User: The target is quinol monooxygenase YgiN from Granulicella.

Target sequence: MAFFGGGEKVQVVAEIHARTGCKEAVRAMLTALVVPSRKENGCKQYHLHEDTKNPGSFDTCEEWASEALLEEHLGRAKQTLEQAEPLLDGDLKLVVLKLLV

Starting antibody Fv, with heavy (H:) and light (L:) chains each numbered sequentially: VH: EVQLQESGPSLVKPSQTLSLTCSVTGDPNSRYKESWIRKFPGNKLEYMGYIIGRDSTDYHPSLKSRISITRDTSKNQYYLQLNSVTTEDTATYYCASGSLRVWGAGTTVTVSS VL: DIVLTQSPATLSVTPGDSVSLSCRASQSINDNLHWYQQKSHESPRLLIKYASELMSGIPSRFSGSGSGTDFTLSINSVETEDFGMYFCQQKLGPLYTFGGGTKLEIK

The two are predicted to dock like this:
């Protein structure tokens, strides 16, 4: 029997690393995403963190109602992420997780 | 470390659709953006376009009418589709990470009758 | 569209020579320029990021300089493994562009 499970909730950790000298600009751009992202359909949690031992290294901890809604979010964030790209050291890393406990 | 590998046909006839697959291994959960690049005979590189998320794309203006880049997150794969190919589409095709730090090995496609 | 013009198209040298490769952008891109090496039958390899930042594992005989519109890749004392294609790439816009390449070949 095929199941319409809908999208199961997904948890996301994104890792973002600013170039040397760019951490303030990157922090500002990522911070500006937080409130709009929390207002999006399917956003259950959206938090931005900075590594206490490595300033300029950031993580998000996010929860989305489904993977499809996460993917819609990534589309809406595209322009901001493109503007940040010259300021980043390496690729943005995004890990999609399933909550176990 | 992330690894990328292209696969697909090495020969396509003119007017057909070229379809390639990029398989991601090593760290398959780690990428939100993937790019396609091709190298023509004569060593000219062209950035073809990219995808972010499910369907947020941007394409080289000369290709926009006939290119499609898609992905399947459950398979950790990205796809390139180029419609209505001509012999001028003969090239080596690469997928790459969004920063172009990591490239696949490349796959050579010849468009010929 | 940001056009990158590389010169010369071909540079023929003897191992031990020191060389410079030029990349000129059609508009200022600040330091948003990368340099790649591609040897025969290999994928491009990132040598230098952001005009002057040497990638880990790349020999110190490679260096990059420039900002704005004029960029240079320098190789001090070329070795036999250095022959191949060199491309510059702008990273300012979301649709990247590449220079036409410089072929470094043995004289």
């Amino acid at each position: 029997m095929a199941f319409f499970g809908g999208g199961e909730k997904v948890q996301v950790v994104a890792e973002i690393h600013a170039r040397t000298g760019c951490k303030e600009a990157v922090r500002a751009m990522l911070t500006a995403l937080v409130v709009p992202s929390r207002k999006e359909n399917g956003c259950k949690q959206y938090h931005l963190h900075e590594d206490t031992k490595n300033p300029g290294s950031f993580d998000t901890c996010e929860e989305w109602a489904s993977e499809a809604l996460l993917e819609e979010h990534l589309g809406r964030a595209k322009q901001t992420l493109e503007q940040a790209e010259p300021l980043l050291d390496g690729d943005l890393k995004l890990v999609v997780l399933k909550l176990l406990v | 470390e992330v690894q990328l590998q292209e696969s697909g046909p090495s020969l396509v006839k003119p007017s057909q659709t070229l379809s390639l697959t990029c398989s991601v291994t090593g760290d398959p959960n780690s990428r939100y953006k993937e790019s396609w690049i091709r190298k023509f005979p004569g060593n000219k590189l062209e950035y073809m376009g990219y995808i972010i998320g499910r369907d947020s794309t941007d394409y080289h203006p000369s290709l926009k009418s006939r290119i499609s880049i898609t992905r399947d997150t459950s398979k950790n794969q990205y796809y390139l589709q180029l419609n209505s190919v001509t012999t001028e589409d003969t090239a080596t095709y690469y997928c790459a990470s969004g920063s172009l730090r990591v490239w696949g090995a490349g796959t050579t496609v010849t468009v010929s009758s | 569209d940001i056009v990158l013009t590389q010169s010369p198209a071909t540079l023929s040298v003897t191992p031990g020579d020191s060389v410079s490769l030029s990349c000129r952008a059609s508009q200022s891109i600040n330091d948003n320029l990368h340099w790649y090496q591609q040897k025969s039958h290999e994928s491009p390899r990132l040598l230098i990021k952001y005009a002057s930042e040497l990638m880990s594992g790349i020999p110190s005989r490679f260096s990059g300089s420039g900002s704005g519109t004029d960029f240079t890749l320098s190789i001090n004392s070329v070795e036999t493994e250095d022959f191949g294609m060199y491309f510059c790439q702008q990273k300012l816009g979301p649709l990247y562009t590449f220079g036409g390449g410089t072929k470094l070949e043995i004289k």

Model: Every structure and outcome here is a model's prediction, with no experimental test behind it.

User: What does isoleucine in place of H:Arg31, in CDR-H1, do?

Model: The predicted effect is negative. The arginine only brushes the target's Leu94, and isoleucine makes no lasting contact. Losing a positive charge may matter against this largely acidic site, but the contacts do not establish that.

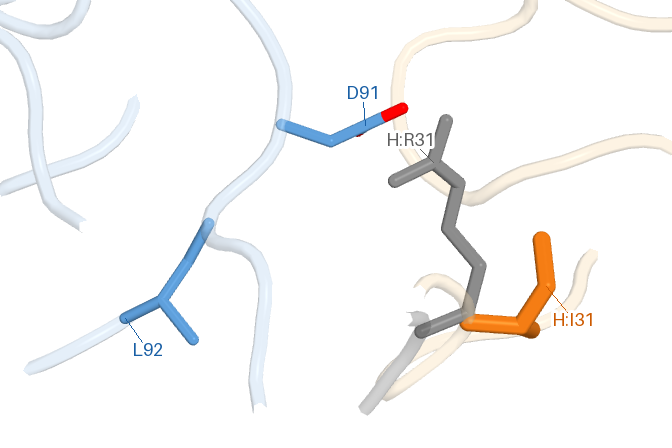
Isoleucine in place of H:Arg31 near Asp91 and Leu92, with the old side chain gray, the new one orange and target residues blue. Here and below, any dashes link polar atoms that lie close in one sampled model; the text goes by what most predictions agree on, which may be fewer bonds.

User: What about aspartate in place of H:Tyr50, in CDR-H2?

Model: This has a positive predicted effect and becomes the incumbent. Tyrosine lies against the target's Lys78 and Glu82, hydrogen bonding to the latter. Aspartate forms a salt bridge with Lys78, which plausibly outweighs repulsion from Glu82 in this pose. H:Ser56 and H:Asp58 also settle against Gly75 and Lys78.

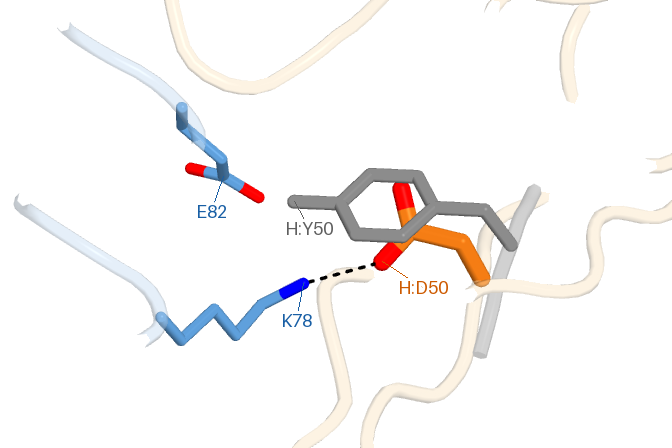
Aspartate in place of H:Tyr50, with target Lys78 and Glu82.

User: And tyrosine in place of H:Ser56, in the same loop?

Model: The predicted effect is negative, so serine stays. Both residues rest on the target's Gly75. The ring finds no additional partner, though that alone does not explain the decline.

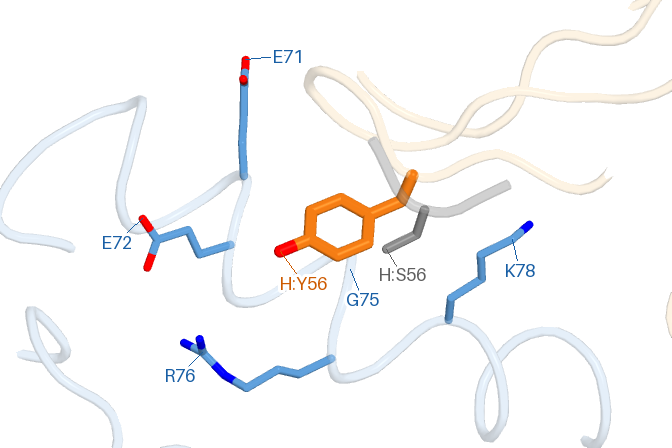
Tyrosine in place of H:Ser56, with target Glu71, Glu72, Gly75, Arg76 and Lys78.

User: How does arginine in place of L:Tyr96, in CDR-L3, fare?

Model: Its predicted effect is negative. A hydrogen bond to the target's Glu85 becomes a salt bridge, and H:Lys33 and L:Lys91 both pair with Glu82. These apparently favorable contacts leave the result unexplained, although crowding positive charges together might carry a cost.

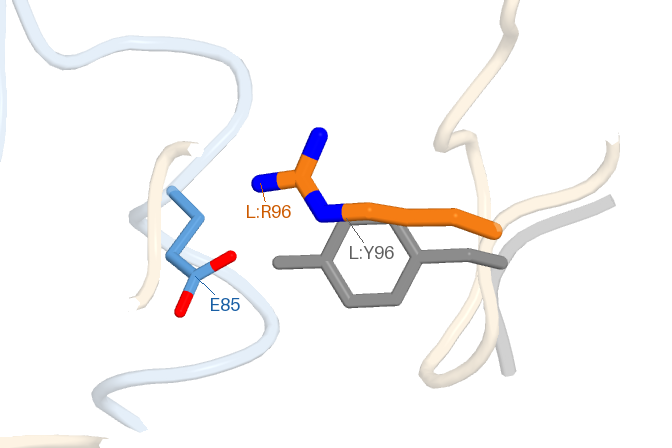
Arginine in place of L:Tyr96, with target Glu85.

User: Suppose a design has glutamine in place of H:Asn29, aspartate in place of H:Ser30 and phenylalanine in place of H:Ser99.

Model: Together their predicted effect is negative. In CDR-H1, light contacts give way to glutamine packing on the target's Val95 and aspartate on Val96, but the aspartate approaches the like-charged Glu67. In CDR-H3, phenylalanine extends the packing to Leu88 and Gly90 while giving up serine's side-chain hydrogen bond to Asp91. The repulsion or the lost bond could be responsible.

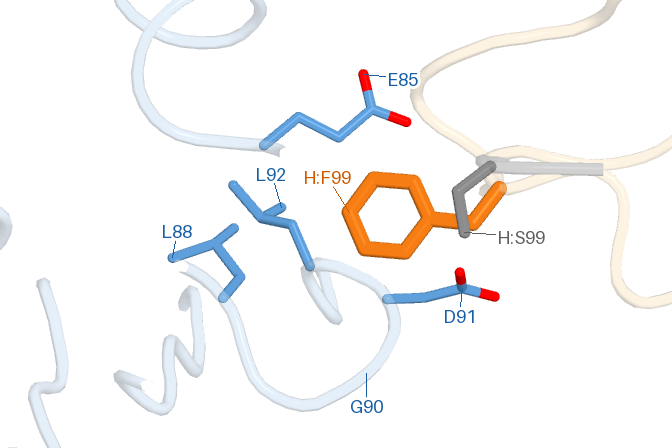
Phenylalanine in place of H:Ser99, with target Glu85, Leu88, Gly90, Asp91 and Leu92.

User: What happens with lysine in place of H:Gly98, in CDR-H3?

Model: The effect is predicted to be negative. Glycine grazes the target's Asp91, and lysine packs against it without forming a salt bridge. Other polar contacts appear, while H:Asp58 leaves Lys78. The loop may need glycine's small size or flexibility.

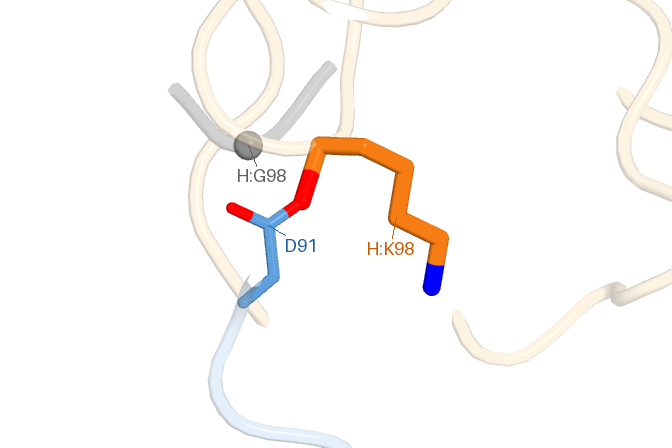
Lysine in place of H:Gly98, with target Asp91.

User: What about aspartate in place of H:Tyr32, asparagine in place of H:Ser56 and tyrosine in place of H:Ser99?

Model: The predicted effect is strongly negative, and the antibody cannot be placed reliably. In the incumbent, H:Tyr32 covers the target's Leu81 and Leu92, H:Ser56 meets Gly75, and H:Ser99 hydrogen bonds to Asp91. Putting a charge against leucines is a plausible cost, but no substitution is isolated.

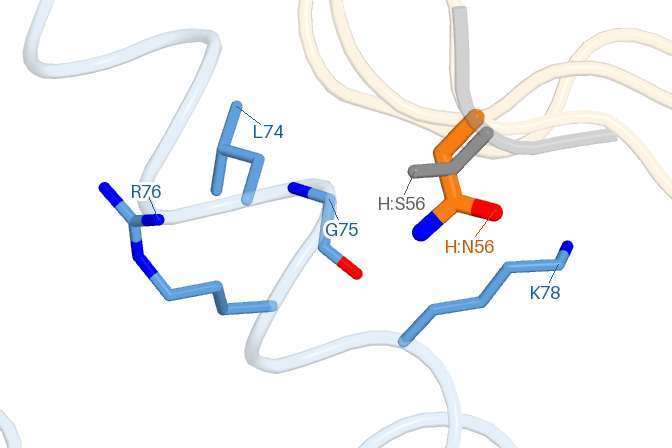
Asparagine in place of H:Ser56, overlaid on the earlier pose, with target Leu74, Gly75, Arg76 and Lys78.

User: And isoleucine in place of H:Asp27, proline in place of L:Asp31 and serine in place of L:Asn32?

Model: This combination has a negative predicted effect. Isoleucine drops a faint contact with the target's Lys93. In CDR-L1, proline removes the salt bridge to Arg19, and serine keeps only asparagine's light touch on Pro86. The missing bridge is a reasonable suspect, despite new ones to Glu82 elsewhere.

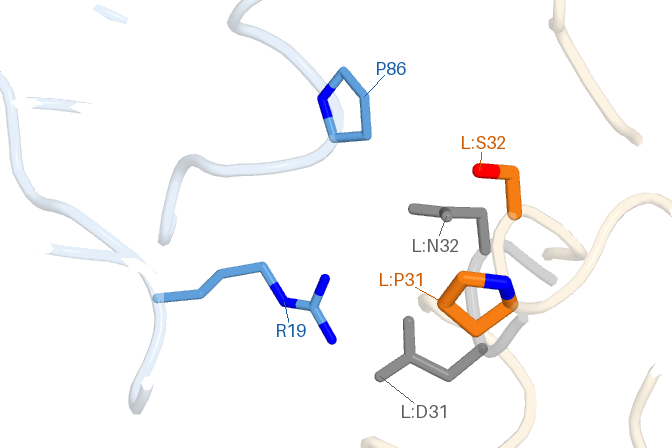
Proline in place of L:Asp31 and serine in place of L:Asn32, with target Arg19 and Pro86.

User: Does lysine in place of H:Arg54, in CDR-H2, change anything?

Model: The predicted effect is neutral, and arginine stays. Its salt bridge with the target's Glu72 gives way to a backbone hydrogen bond with Glu71, while H:Lys33 pairs with Glu82. Either basic residue seems acceptable beside this acidic helix.

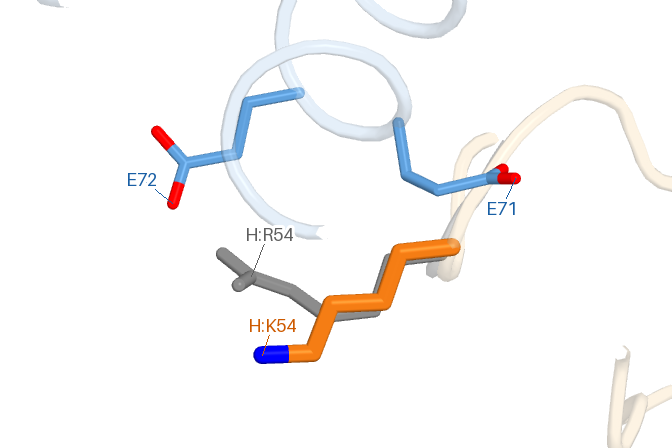
Lysine in place of H:Arg54, with target Glu71 and Glu72.

User: What about serine in place of H:Gly53, tyrosine in place of H:Ser56 and lysine in place of H:Thr57, all in CDR-H2?

Model: The predicted effect is positive, making this the incumbent. Positions 53 and 57 go from glancing contacts to packing on the target's Leu74 and a backbone hydrogen bond with Lys78, respectively. Tyrosine, which on its own meets only Gly75, now spans Leu74, Lys78, Leu81 and Glu82. CDR-H1 gains hydrogen bonds to the backbone of Leu94 and Val96, while H:Asp50 loses its salt bridge. This suggests the binder sits differently as a whole.

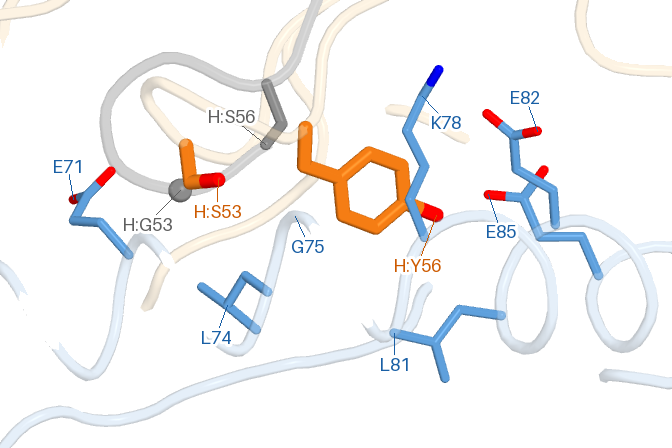
Serine in place of H:Gly53 and tyrosine in place of H:Ser56, the old binder overlaid on the new pose, with target Glu71, Leu74, Gly75, Lys78, Leu81, Glu82 and Glu85.

User: What if serine goes back in place of H:Tyr56?

Model: That is neutral in its predicted effect, and the incumbent keeps tyrosine. Serine packs only on the target's Lys78, so the ring's broad contact appears dispensable. The preceding gain probably owes more to H:Ser53, H:Lys57 or both.

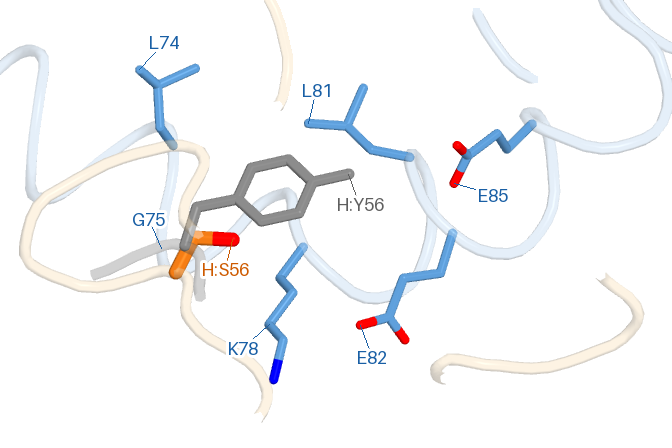
Serine in place of H:Tyr56, with target Leu74, Gly75, Lys78, Leu81, Glu82 and Glu85.

User: How about methionine in place of H:Ser30, in CDR-H1?

Model: Here the predicted effect is negative. Serine rests on the target's Lys93, whereas methionine packs on Leu94 and takes over H:Arg31's backbone bond to it. H:Arg31 also loses its salt bridge with Glu67, and H:Asn29 its bond to Val96. The larger side chain seems to shift the loop along the strand.

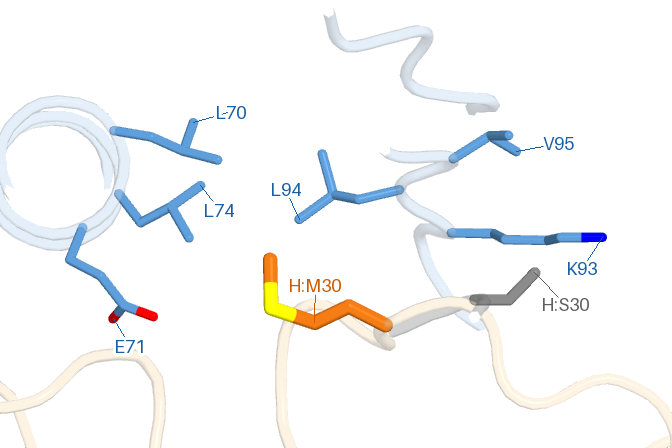
Methionine in place of H:Ser30, with target Leu70, Glu71, Leu74, Lys93, Leu94 and Val95.

User: And tyrosine in place of H:Asp55, aspartate in place of H:Lys57 and serine in place of L:Pro94?

Model: Their predicted effect is strongly negative, leaving no dependable binding pose. In the incumbent, H:Asp55 skims the target helix from Glu71 to Lys78, H:Lys57 bonds through its backbone to Lys78, and L:Pro94 grazes Glu82. Reversing a charge near an acidic helix could hurt, but the substitutions cannot be separated.

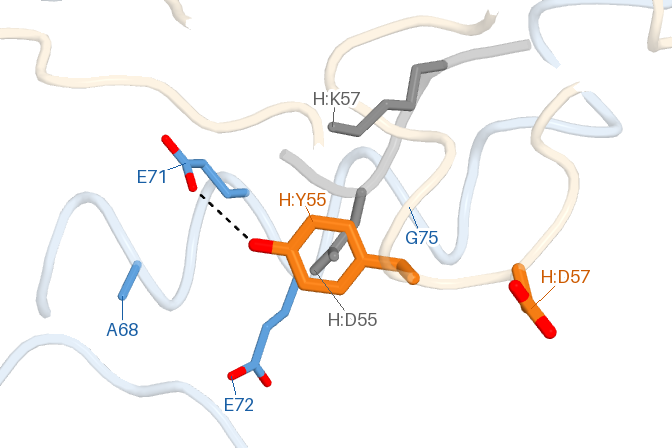
Tyrosine in place of H:Asp55 and aspartate in place of H:Lys57, with target Ala68, Glu71, Glu72 and Gly75.

User: What does tyrosine in place of H:Arg31 do?

Model: It has a negative predicted effect. Arginine now forms salt bridges with the target's Glu67 and Glu71, plus a backbone bond with Leu94. Tyrosine trades these for packing on Leu74 and Leu94. Since isoleucine also falls short, the position appears to prefer a positive charge to hydrophobic bulk.

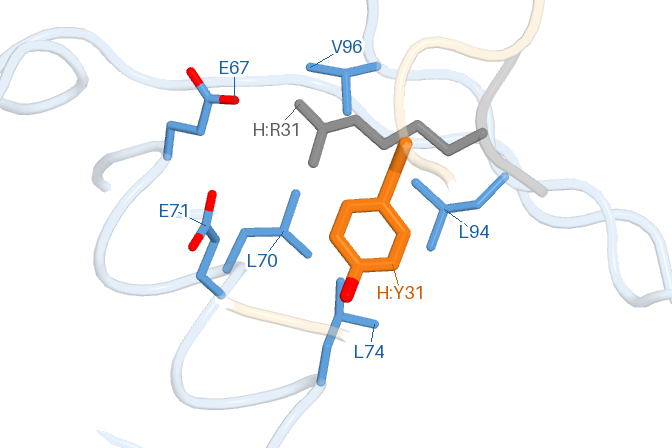
Tyrosine in place of H:Arg31, with target Glu67, Leu70, Glu71, Leu74, Leu94 and Val96.

User: What about asparagine in place of H:Ser53, tyrosine in place of H:Gly98 and glutamate in place of L:Asp31?

Model: The effect is predicted to be strongly negative, with the docking left uncertain. The original residues pack on the target's Leu74, brush Asp91 and pair with Arg19, respectively. Every replacement is larger, so crowding is possible, though none can be singled out.

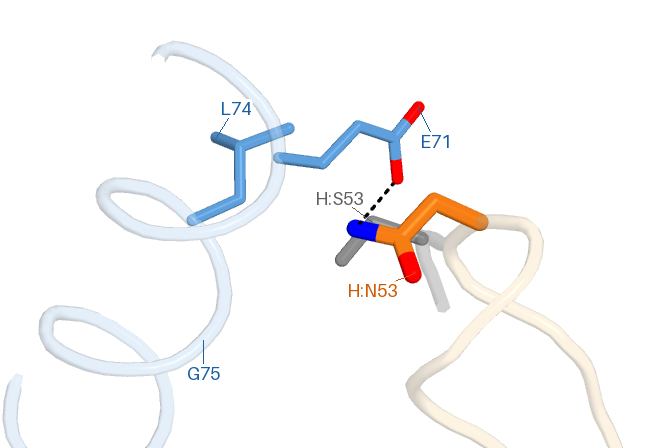
Asparagine in place of H:Ser53, with target Glu71, Leu74 and Gly75.

User: And tyrosine back in place of H:Asp50?

Model: The predicted effect is positive, and this design becomes the incumbent. Aspartate has had no stable target contact since CDR-H2 changed, whereas tyrosine hydrogen bonds to Glu82. H:Arg101 gains a salt bridge with Asp91 and L:Pro94 packs on Glu82, although H:Lys57 loses its bond to Lys78. Aspartate's advantage seems to depend on reaching Lys78.

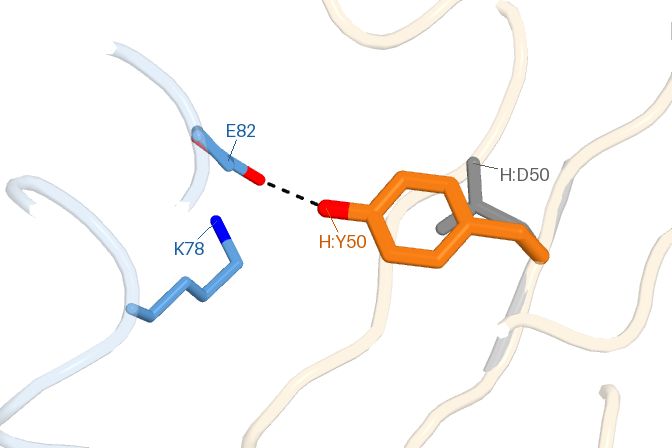
Tyrosine in place of H:Asp50, with target Lys78 and Glu82.

User: What happens with asparagine in place of L:Tyr96?

Model: The predicted effect is neutral, so tyrosine stays. The shorter asparagine loses the hydrogen bond to the target's Glu85, which suggests that bond contributes little.

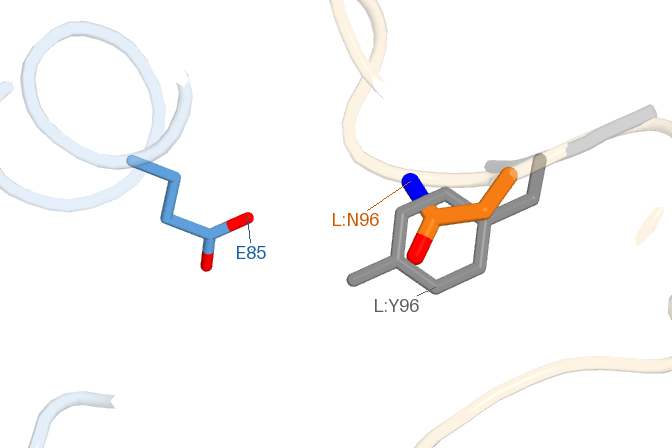
Asparagine in place of L:Tyr96, with target Glu85.

User: And tryptophan in place of L:Tyr50, in CDR-L2?

Model: This too has a neutral predicted effect, leaving the incumbent unchanged. Both rings lie against the target's Arg19. Tryptophan exchanges a hydrogen bond to the Leu88 backbone for packing on Asp89, apparently an even trade.

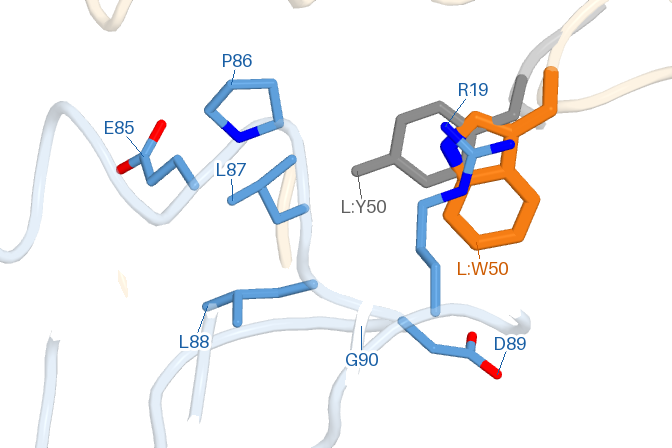
Tryptophan in place of L:Tyr50, with target Arg19 and Glu85 through Gly90.

User: Which design is best overall?

Model: The one carrying H:Ser53, H:Tyr56 and H:Lys57, with H:Tyr50 restored. It is predicted to be far better than the start, with a confidently modelled interface.

Final sequence: VH: EVQLQESGPSLVKPSQTLSLTCSVTGDPNSRYKESWIRKFPGNKLEYMGYIISRDYKDYHPSLKSRISITRDTSKNQYYLQLNSVTTEDTATYYCASGSLRVWGAGTTVTVSS VL: DIVLTQSPATLSVTPGDSVSLSCRASQSINDNLHWYQQKSHESPRLLIKYASELMSGIPSRFSGSGSGTDFTLSINSVETEDFGMYFCQQKLGPLYTFGGGTKLEIK

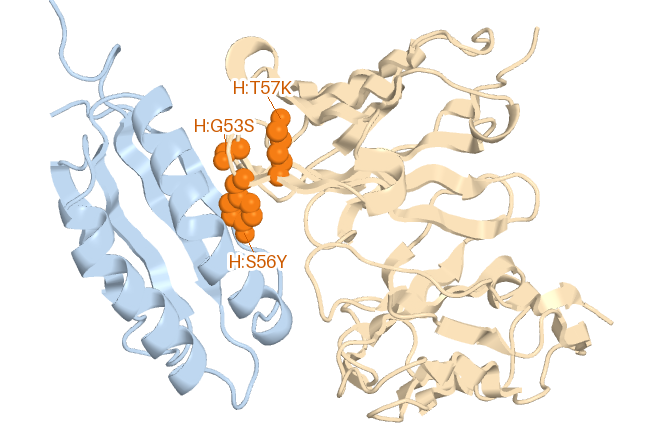
The final complex, target pale blue and binder pale orange, with side chains that differ from the start as orange spheres.

User: So what does this target want from a binder?

Model: The predictions favor well-placed complementary charges. H:Arg31 pairs with the target's Glu67 and Glu71, H:Lys33 with Glu85, H:Arg101 with Asp91 and L:Lys49 with Asp89, while L:Asp31 and L:Glu53 meet Arg19. Of these binder positions, only H:Arg31 is probed individually.

Along the helix, they favor H:Ser53 against Leu74, introduced together with H:Lys57, and H:Tyr50 bonding to Glu82 in the resulting pose. Along the strand, H:Asn29 and H:Arg31 bond to the target's backbone, with a small H:Ser30 and aromatic H:Tyr32 against Lys93. H:Ser99 supplies hydrogen bonds to Asp91. There is latitude for lysine at H:54, serine at H:56, tryptophan at L:50 and asparagine at L:96.

The predictions disfavor hydrophobic replacements for H:Arg31, larger side chains at H:Ser30 or H:Gly98, and arginine at L:96. Extra packing or charge seems worthwhile only when the neighboring loops can accommodate it.